The target is a DUF4265 domain-containing protein from Actinomycetes.

Target sequence: MGLTKIRFHLEVDEDGWPPAESEGLWAEPLGDGRFRVDNTPWFVRGISAEDTVKAAPGADGVLWFMETLERSGHQTIRVIPRTDGPLNGDQQLVLDAFAPLGVAGEGFSQALRIVALDIDRDADLAAVKKLCIDGEADGRWHYEEGSVTSEWLAI

Starting nanobody, numbered sequentially along the chain: DVQLVESGGGLVQAGGSLRLSCAASGFTVNRSPVYWGRQAPGKGREWVSDINFYLGMIYYASSVKGRFTISRDNAKNTLYLQMNNLKPEDTALYYCVKELFEDGDVDLVWGQGTQVTVSS

All structures and binding outcomes here are computed predictions, untested by experiment.

The first round makes the mutation G104H in CDR3, which is predicted to boost binding. The glycine only grazes target G24 and W42. Histidine rests against target N39 and W42, hydrogen-bonds to W42 and E106, and pairs its backbone with that of G24. A ring that both packs and hydrogen-bonds seems to suit this partly aromatic, partly polar patch. This variant becomes the working design.

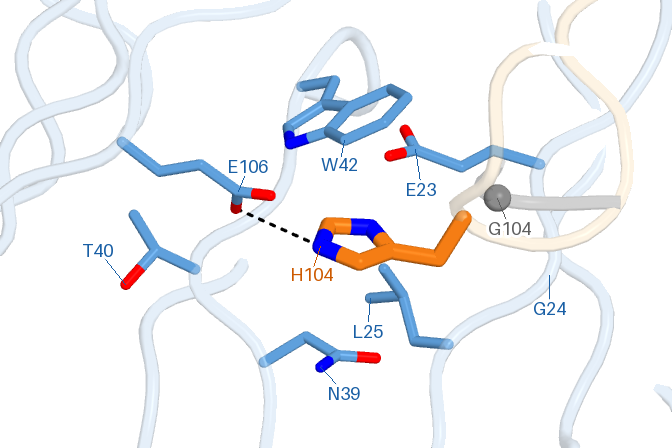
G104H beside target G24, N39, W42 and E106, with the old side chain in gray, the new one in orange and target residues in blue. Throughout, dashed lines are the polar contacts of just the one model drawn; a bond that most other predictions lack is treated as absent in the text.

Next door, D103Y ranks worse than the working design and is dropped. The aspartate forms salt bridges with target K5 and R7. Tyrosine lies against both residues but has no negative charge to offer them, which probably accounts for the decline.

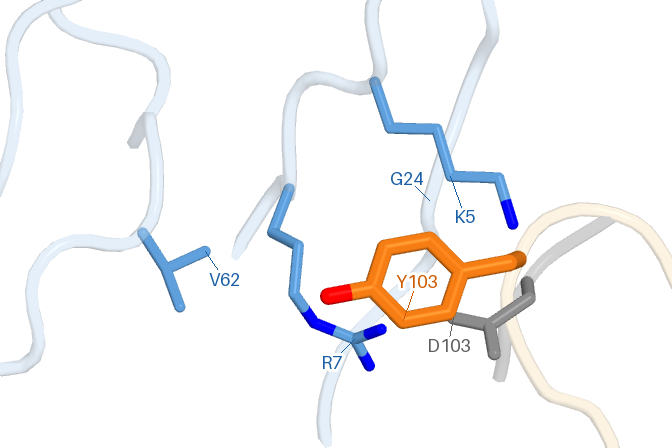
D103Y with target K5, R7, G24 and V62.

With H104S, computed binding goes down. Serine touches and hydrogen-bonds to target W26, but gives up the histidine's contacts with target G24, N39, W42 and E106. A small polar group is apparently no substitute for the ring, and H104 stays.

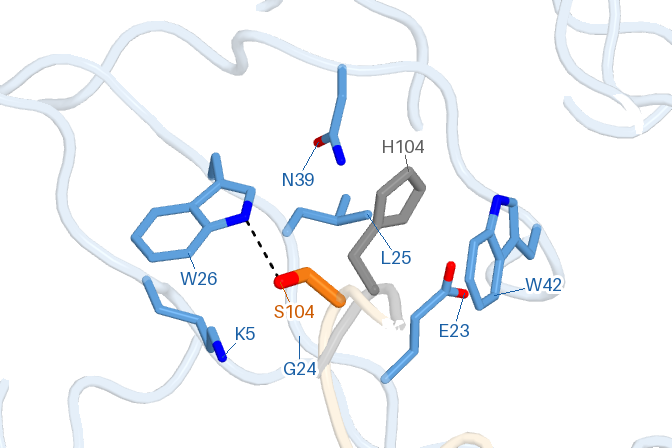
H104S among target G24, W26, N39 and W42.

The combination R31L/Y54F/E102D/H104G is predicted to be deleterious and is set aside. In CDR1, L31 loses the arginine's hydrogen bond to the backbone of target E14. In CDR2, F54 keeps target W17 and adds I80. Binder D102 has no stable partner, where the glutamate made backbone hydrogen bonds to target R7 and G24. Returning to G104 undoes the earlier gain and is a likely contributor, though the four effects cannot be separated.

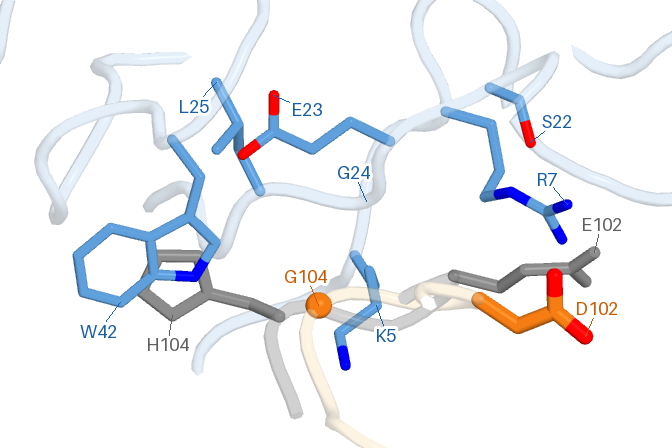
H104G and E102D near target K5, R7, G24 and W42.

R31Y/V34L/D50K/Y54M ranks far worse and is discarded. The nanobody cannot be placed reliably on the target, so there are no new contacts to interpret. One suspect is D50K, which puts a positive charge where the binder had a salt bridge to target R113. The other mutations alter residues that met target E14 to W17 or, for binder V34, just brushed target A111.

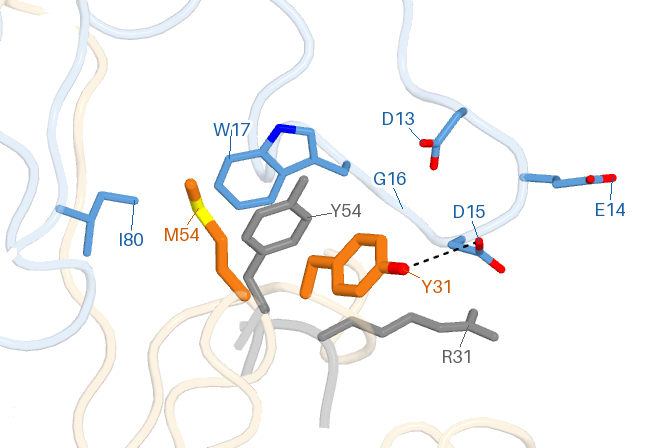
R31Y and Y54M with target D13 to W17 and I80.

E99Y, in CDR3, is predicted to diminish binding sharply. The glutamate hydrogen-bonds to target S109 and to the backbone of Q110 and A111. Tyrosine keeps the S109 bond but loses the backbone bonds, and binder Y35, F53 and F101 lose contact with target Q110, L112 and W42, respectively. A carboxylate can accept several hydrogen bonds from a loop at once, which a bulky phenol probably cannot reproduce here. E99 is retained.

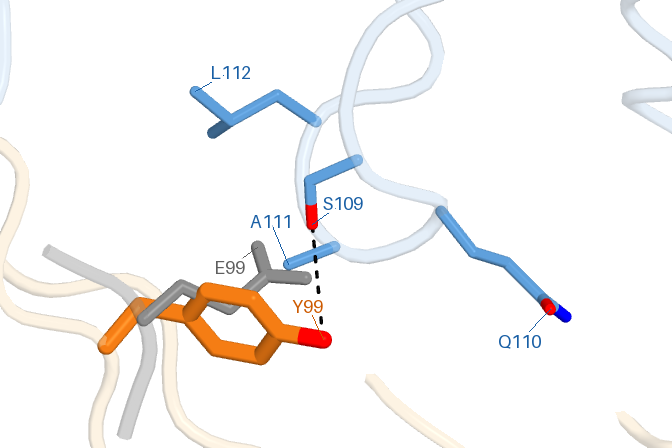
E99Y against target S109, Q110, A111 and L112.

Computed binding falls steeply with M57L/E99Y/D103E/D105W, and the working design stands. No trustworthy bound arrangement emerges. Beforehand, binder M57 lay against target R82 and T83, binder D103 paired with target K5 and R7, and binder D105 hardly reached target W42. E99Y was very costly alone and could explain the result, so little can be concluded about its companions.

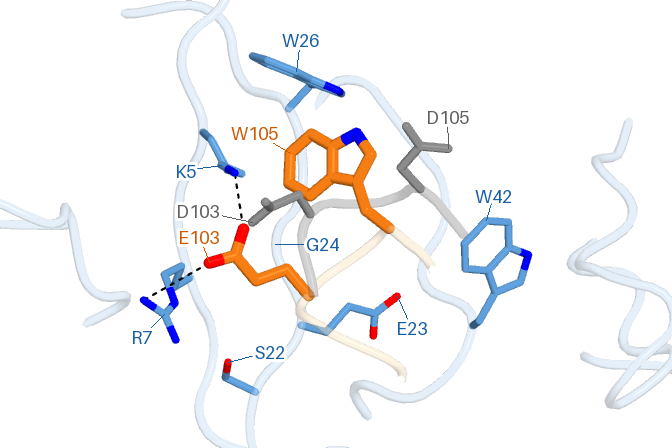
D103E and D105W with target K5, R7, W26 and W42.

N52Q, in CDR2, is predicted to be neutral. The longer amide hydrogen-bonds to the backbone of target L112 instead of A111. Binder R31 and Y54 gain hydrogen bonds to the target backbone, while binder E102 loses its bond to target G24. Either amide appears acceptable, and the working design keeps N52.

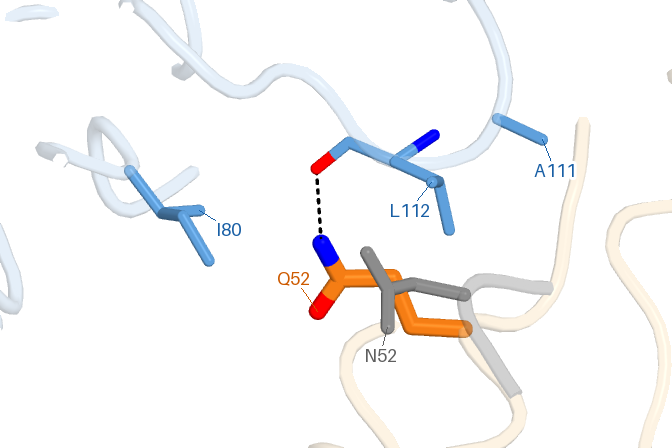
N52Q beside target I80, A111 and L112.

D105E, in CDR3, ranks better and joins the working design. The contacts do not explain why, since both acids only skim target W42. The backbone bond between binder E102 and target G24 disappears here too, which suggests that it is dispensable.

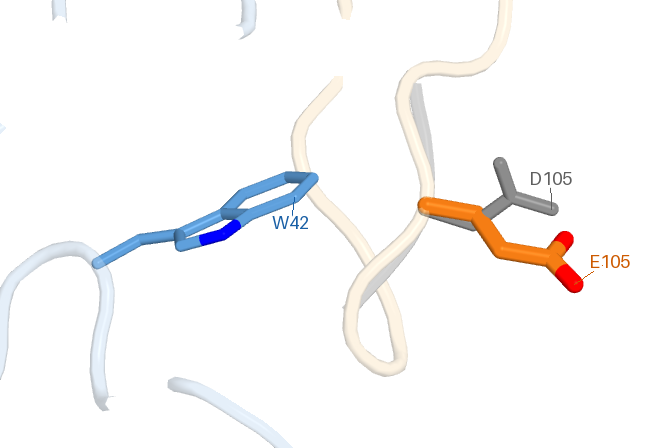
D105E next to target W42.

The next round, F101Y, is predicted to diminish binding and is not kept. This CDR3 phenylalanine sits in a largely hydrophobic pocket formed by target P19, W42, F43, F108, S109 and L112. Tyrosine gains a hydrogen bond to S109 but no longer packs against it or F108. The new bond may not repay the cost of fitting a hydroxyl into these surroundings.

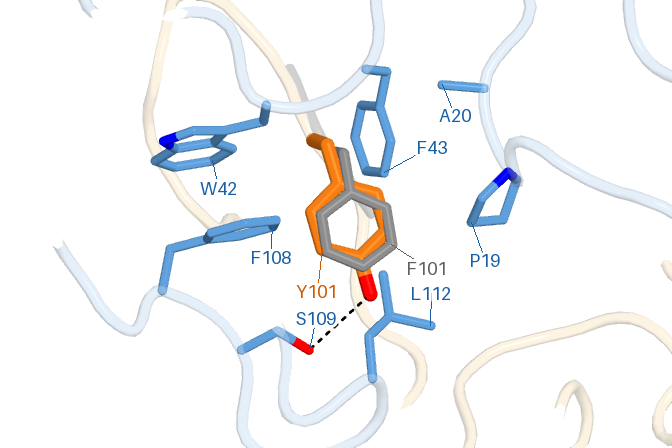
F101Y among target P19, W42, F43, F108, S109 and L112.

E99Y is tried again, now alongside E105, and ranks far worse. This time the tyrosine merely leans on target A111, with none of the glutamate's hydrogen bonds, and binder F101 loses target W42 and F43. The repeat supports the idea that E99, which stays, anchors the target loop and helps seat the binder's nearby aromatic ring.

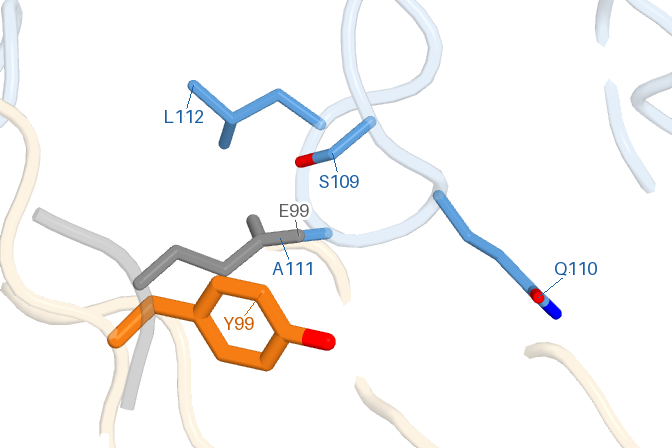
E99Y with the target segment from S109 to L112.

P33M/Y54V/Y59A/D103Y is predicted to be strongly deleterious and is rejected. Binder M33 keeps the proline's contacts with target P19 and L112 and adds A111. Binder V54 trades target I80 for D15, binder A59 loses target R113, and the unchanged binder F53 comes away from target G16 and W17. Binder Y103 hydrogen-bonds to target R7 and, through its backbone, W26, but forfeits the salt bridges. Removing two CDR2 aromatic rings plausibly compounds the loss of that charge.

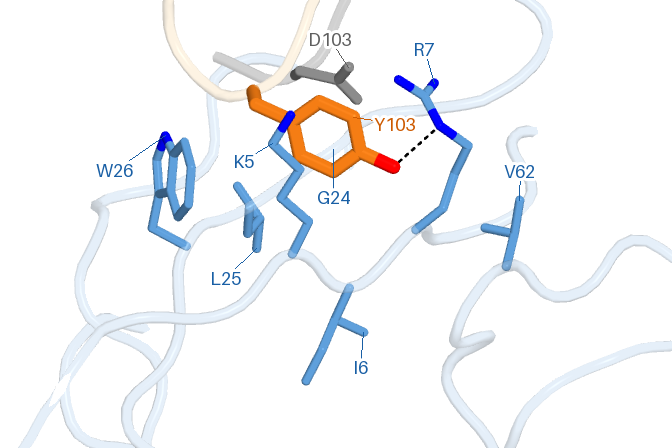
D103Y near target K5, R7, G24 and W26.

With R31K/P33A/F101H/H104G, computed binding drops a long way, so none is carried forward. Binder K31 preserves the arginine's contacts, but A33 loses target P19. Binder H101 loses target W42 and S109, and binder G104 is left with only a backbone hydrogen bond to target W42. Binder V106 also parts from that tryptophan. Thinner packing around it is a reasonable explanation, although no mutation is isolated.

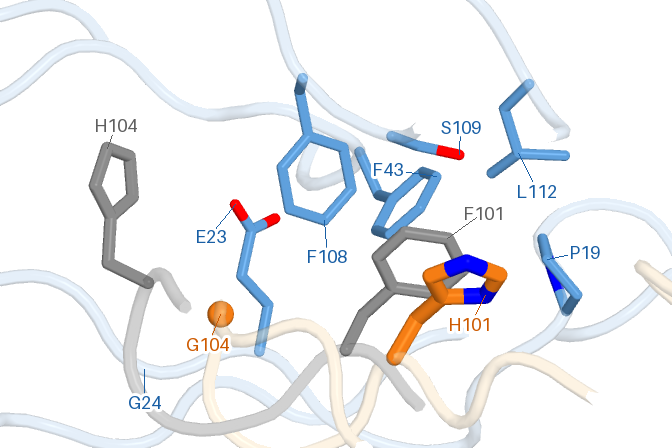
F101H and H104G with target P19, G24, F43, F108 and L112.

R31K/F53Y/M57L/F101Y is predicted to be beneficial, and all four enter the working design. Binder K31 loses target G16 but still bonds to the E14 backbone. Binder Y53 keeps the phenylalanine's packing against target G16, W17, P19 and L112 and adds a hydrogen bond to the G16 backbone. Binder L57 reaches target D84 as well as R82, while binder Y101 occupies its pocket without touching target F108. Nearby, binder Y54 gains a hydrogen bond to target E144, and binder N52 settles against target L112. Because F101Y ranked worse alone, the added CDR2 contacts may be outweighing its cost, but the credit belongs to the set.

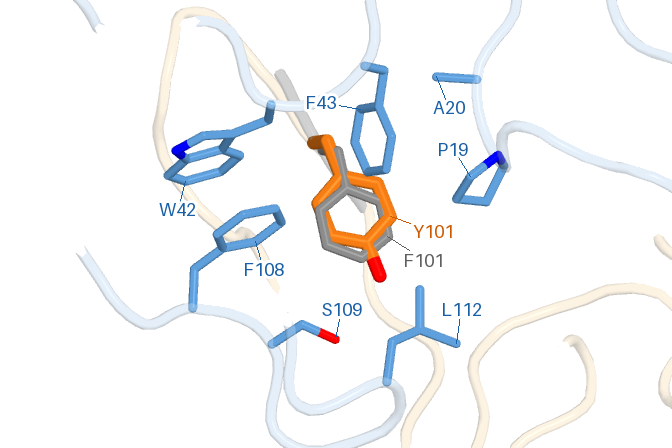
F101Y surrounded by target P19, W42, F43, F108, S109 and L112.

L55F, in CDR2, ranks worse, and the leucine stays. Both side chains contact target I80 and H142, so the larger ring finds no new partner. Meanwhile binder N52 loses its hold on target L112, and binder Y54 loses target I80, suggesting that the extra bulk displaces its neighbors.

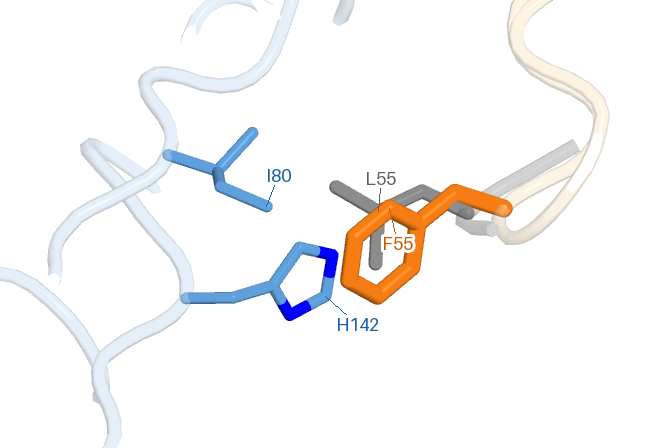
L55F beside target I80 and H142.

D50S leaves computed binding about level and is not adopted. Serine gives up the salt bridge to target R113 but hydrogen-bonds to the backbone of Q110 and A111. Binder W47 now rests against target R113, and binder Y59 exchanges its bonds to target N88 for one to the P81 backbone. These gains and losses seem to cancel, so the salt bridge looks replaceable.

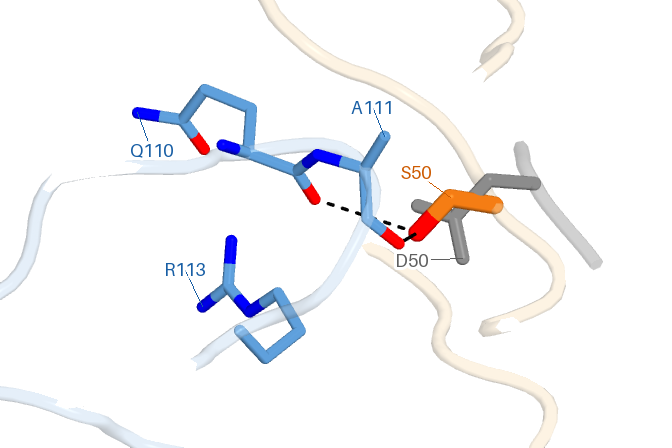
D50S with target Q110, A111 and R113.

The best design overall carries R31K/F53Y/M57L/F101Y/G104H/D105E. It ranks far better than the starting nanobody, and its interface is predicted with confidence.

Final sequence: DVQLVESGGGLVQAGGSLRLSCAASGFTVNKSPVYWGRQAPGKGREWVSDINYYLGLIYYASSVKGRFTISRDNAKNTLYLQMNNLKPEDTALYYCVKELYEDHEVDLVWGQGTQVTVSS

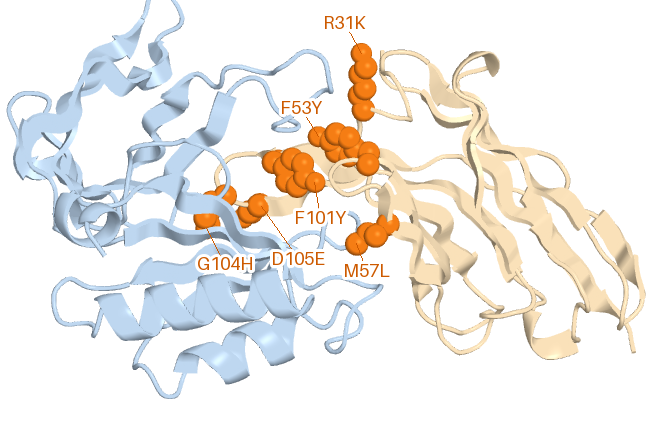
The whole final complex, with the target in pale blue, the binder in pale orange and side chains that differ from the start as orange spheres.

Against this target, the predictions favor a CDR3 that combines well-placed acids with rings around target W42. That means glutamate at binder position 99 for the target's S109 to A111 loop, aspartate at 103 for target K5 and R7, and histidine at 104 for target N39, W42 and E106. Binder position 101 suits a large aromatic ring: phenylalanine ranks above tyrosine in the direct comparison, though tyrosine is accommodated in the best combination. Glutamate is preferred to aspartate at 105, for reasons the contacts do not reveal.

In CDR2, the favored pattern is tyrosine at 53 and 54 against target W17, leucine at 55 against target I80 and H142, and leucine at 57 and tyrosine at 59 along the target's R82 to N88 stretch. Of these, only position 55 was tested alone. The binder tolerates serine at 50 and glutamine at 52, and either arginine or lysine at 31 reaches the target E14 backbone. The predictions argue against tyrosine in place of the acids at 99 or 103, a small residue at 104 and phenylalanine at 55. More tentatively, they also disfavor a positive charge at 50, facing target R113.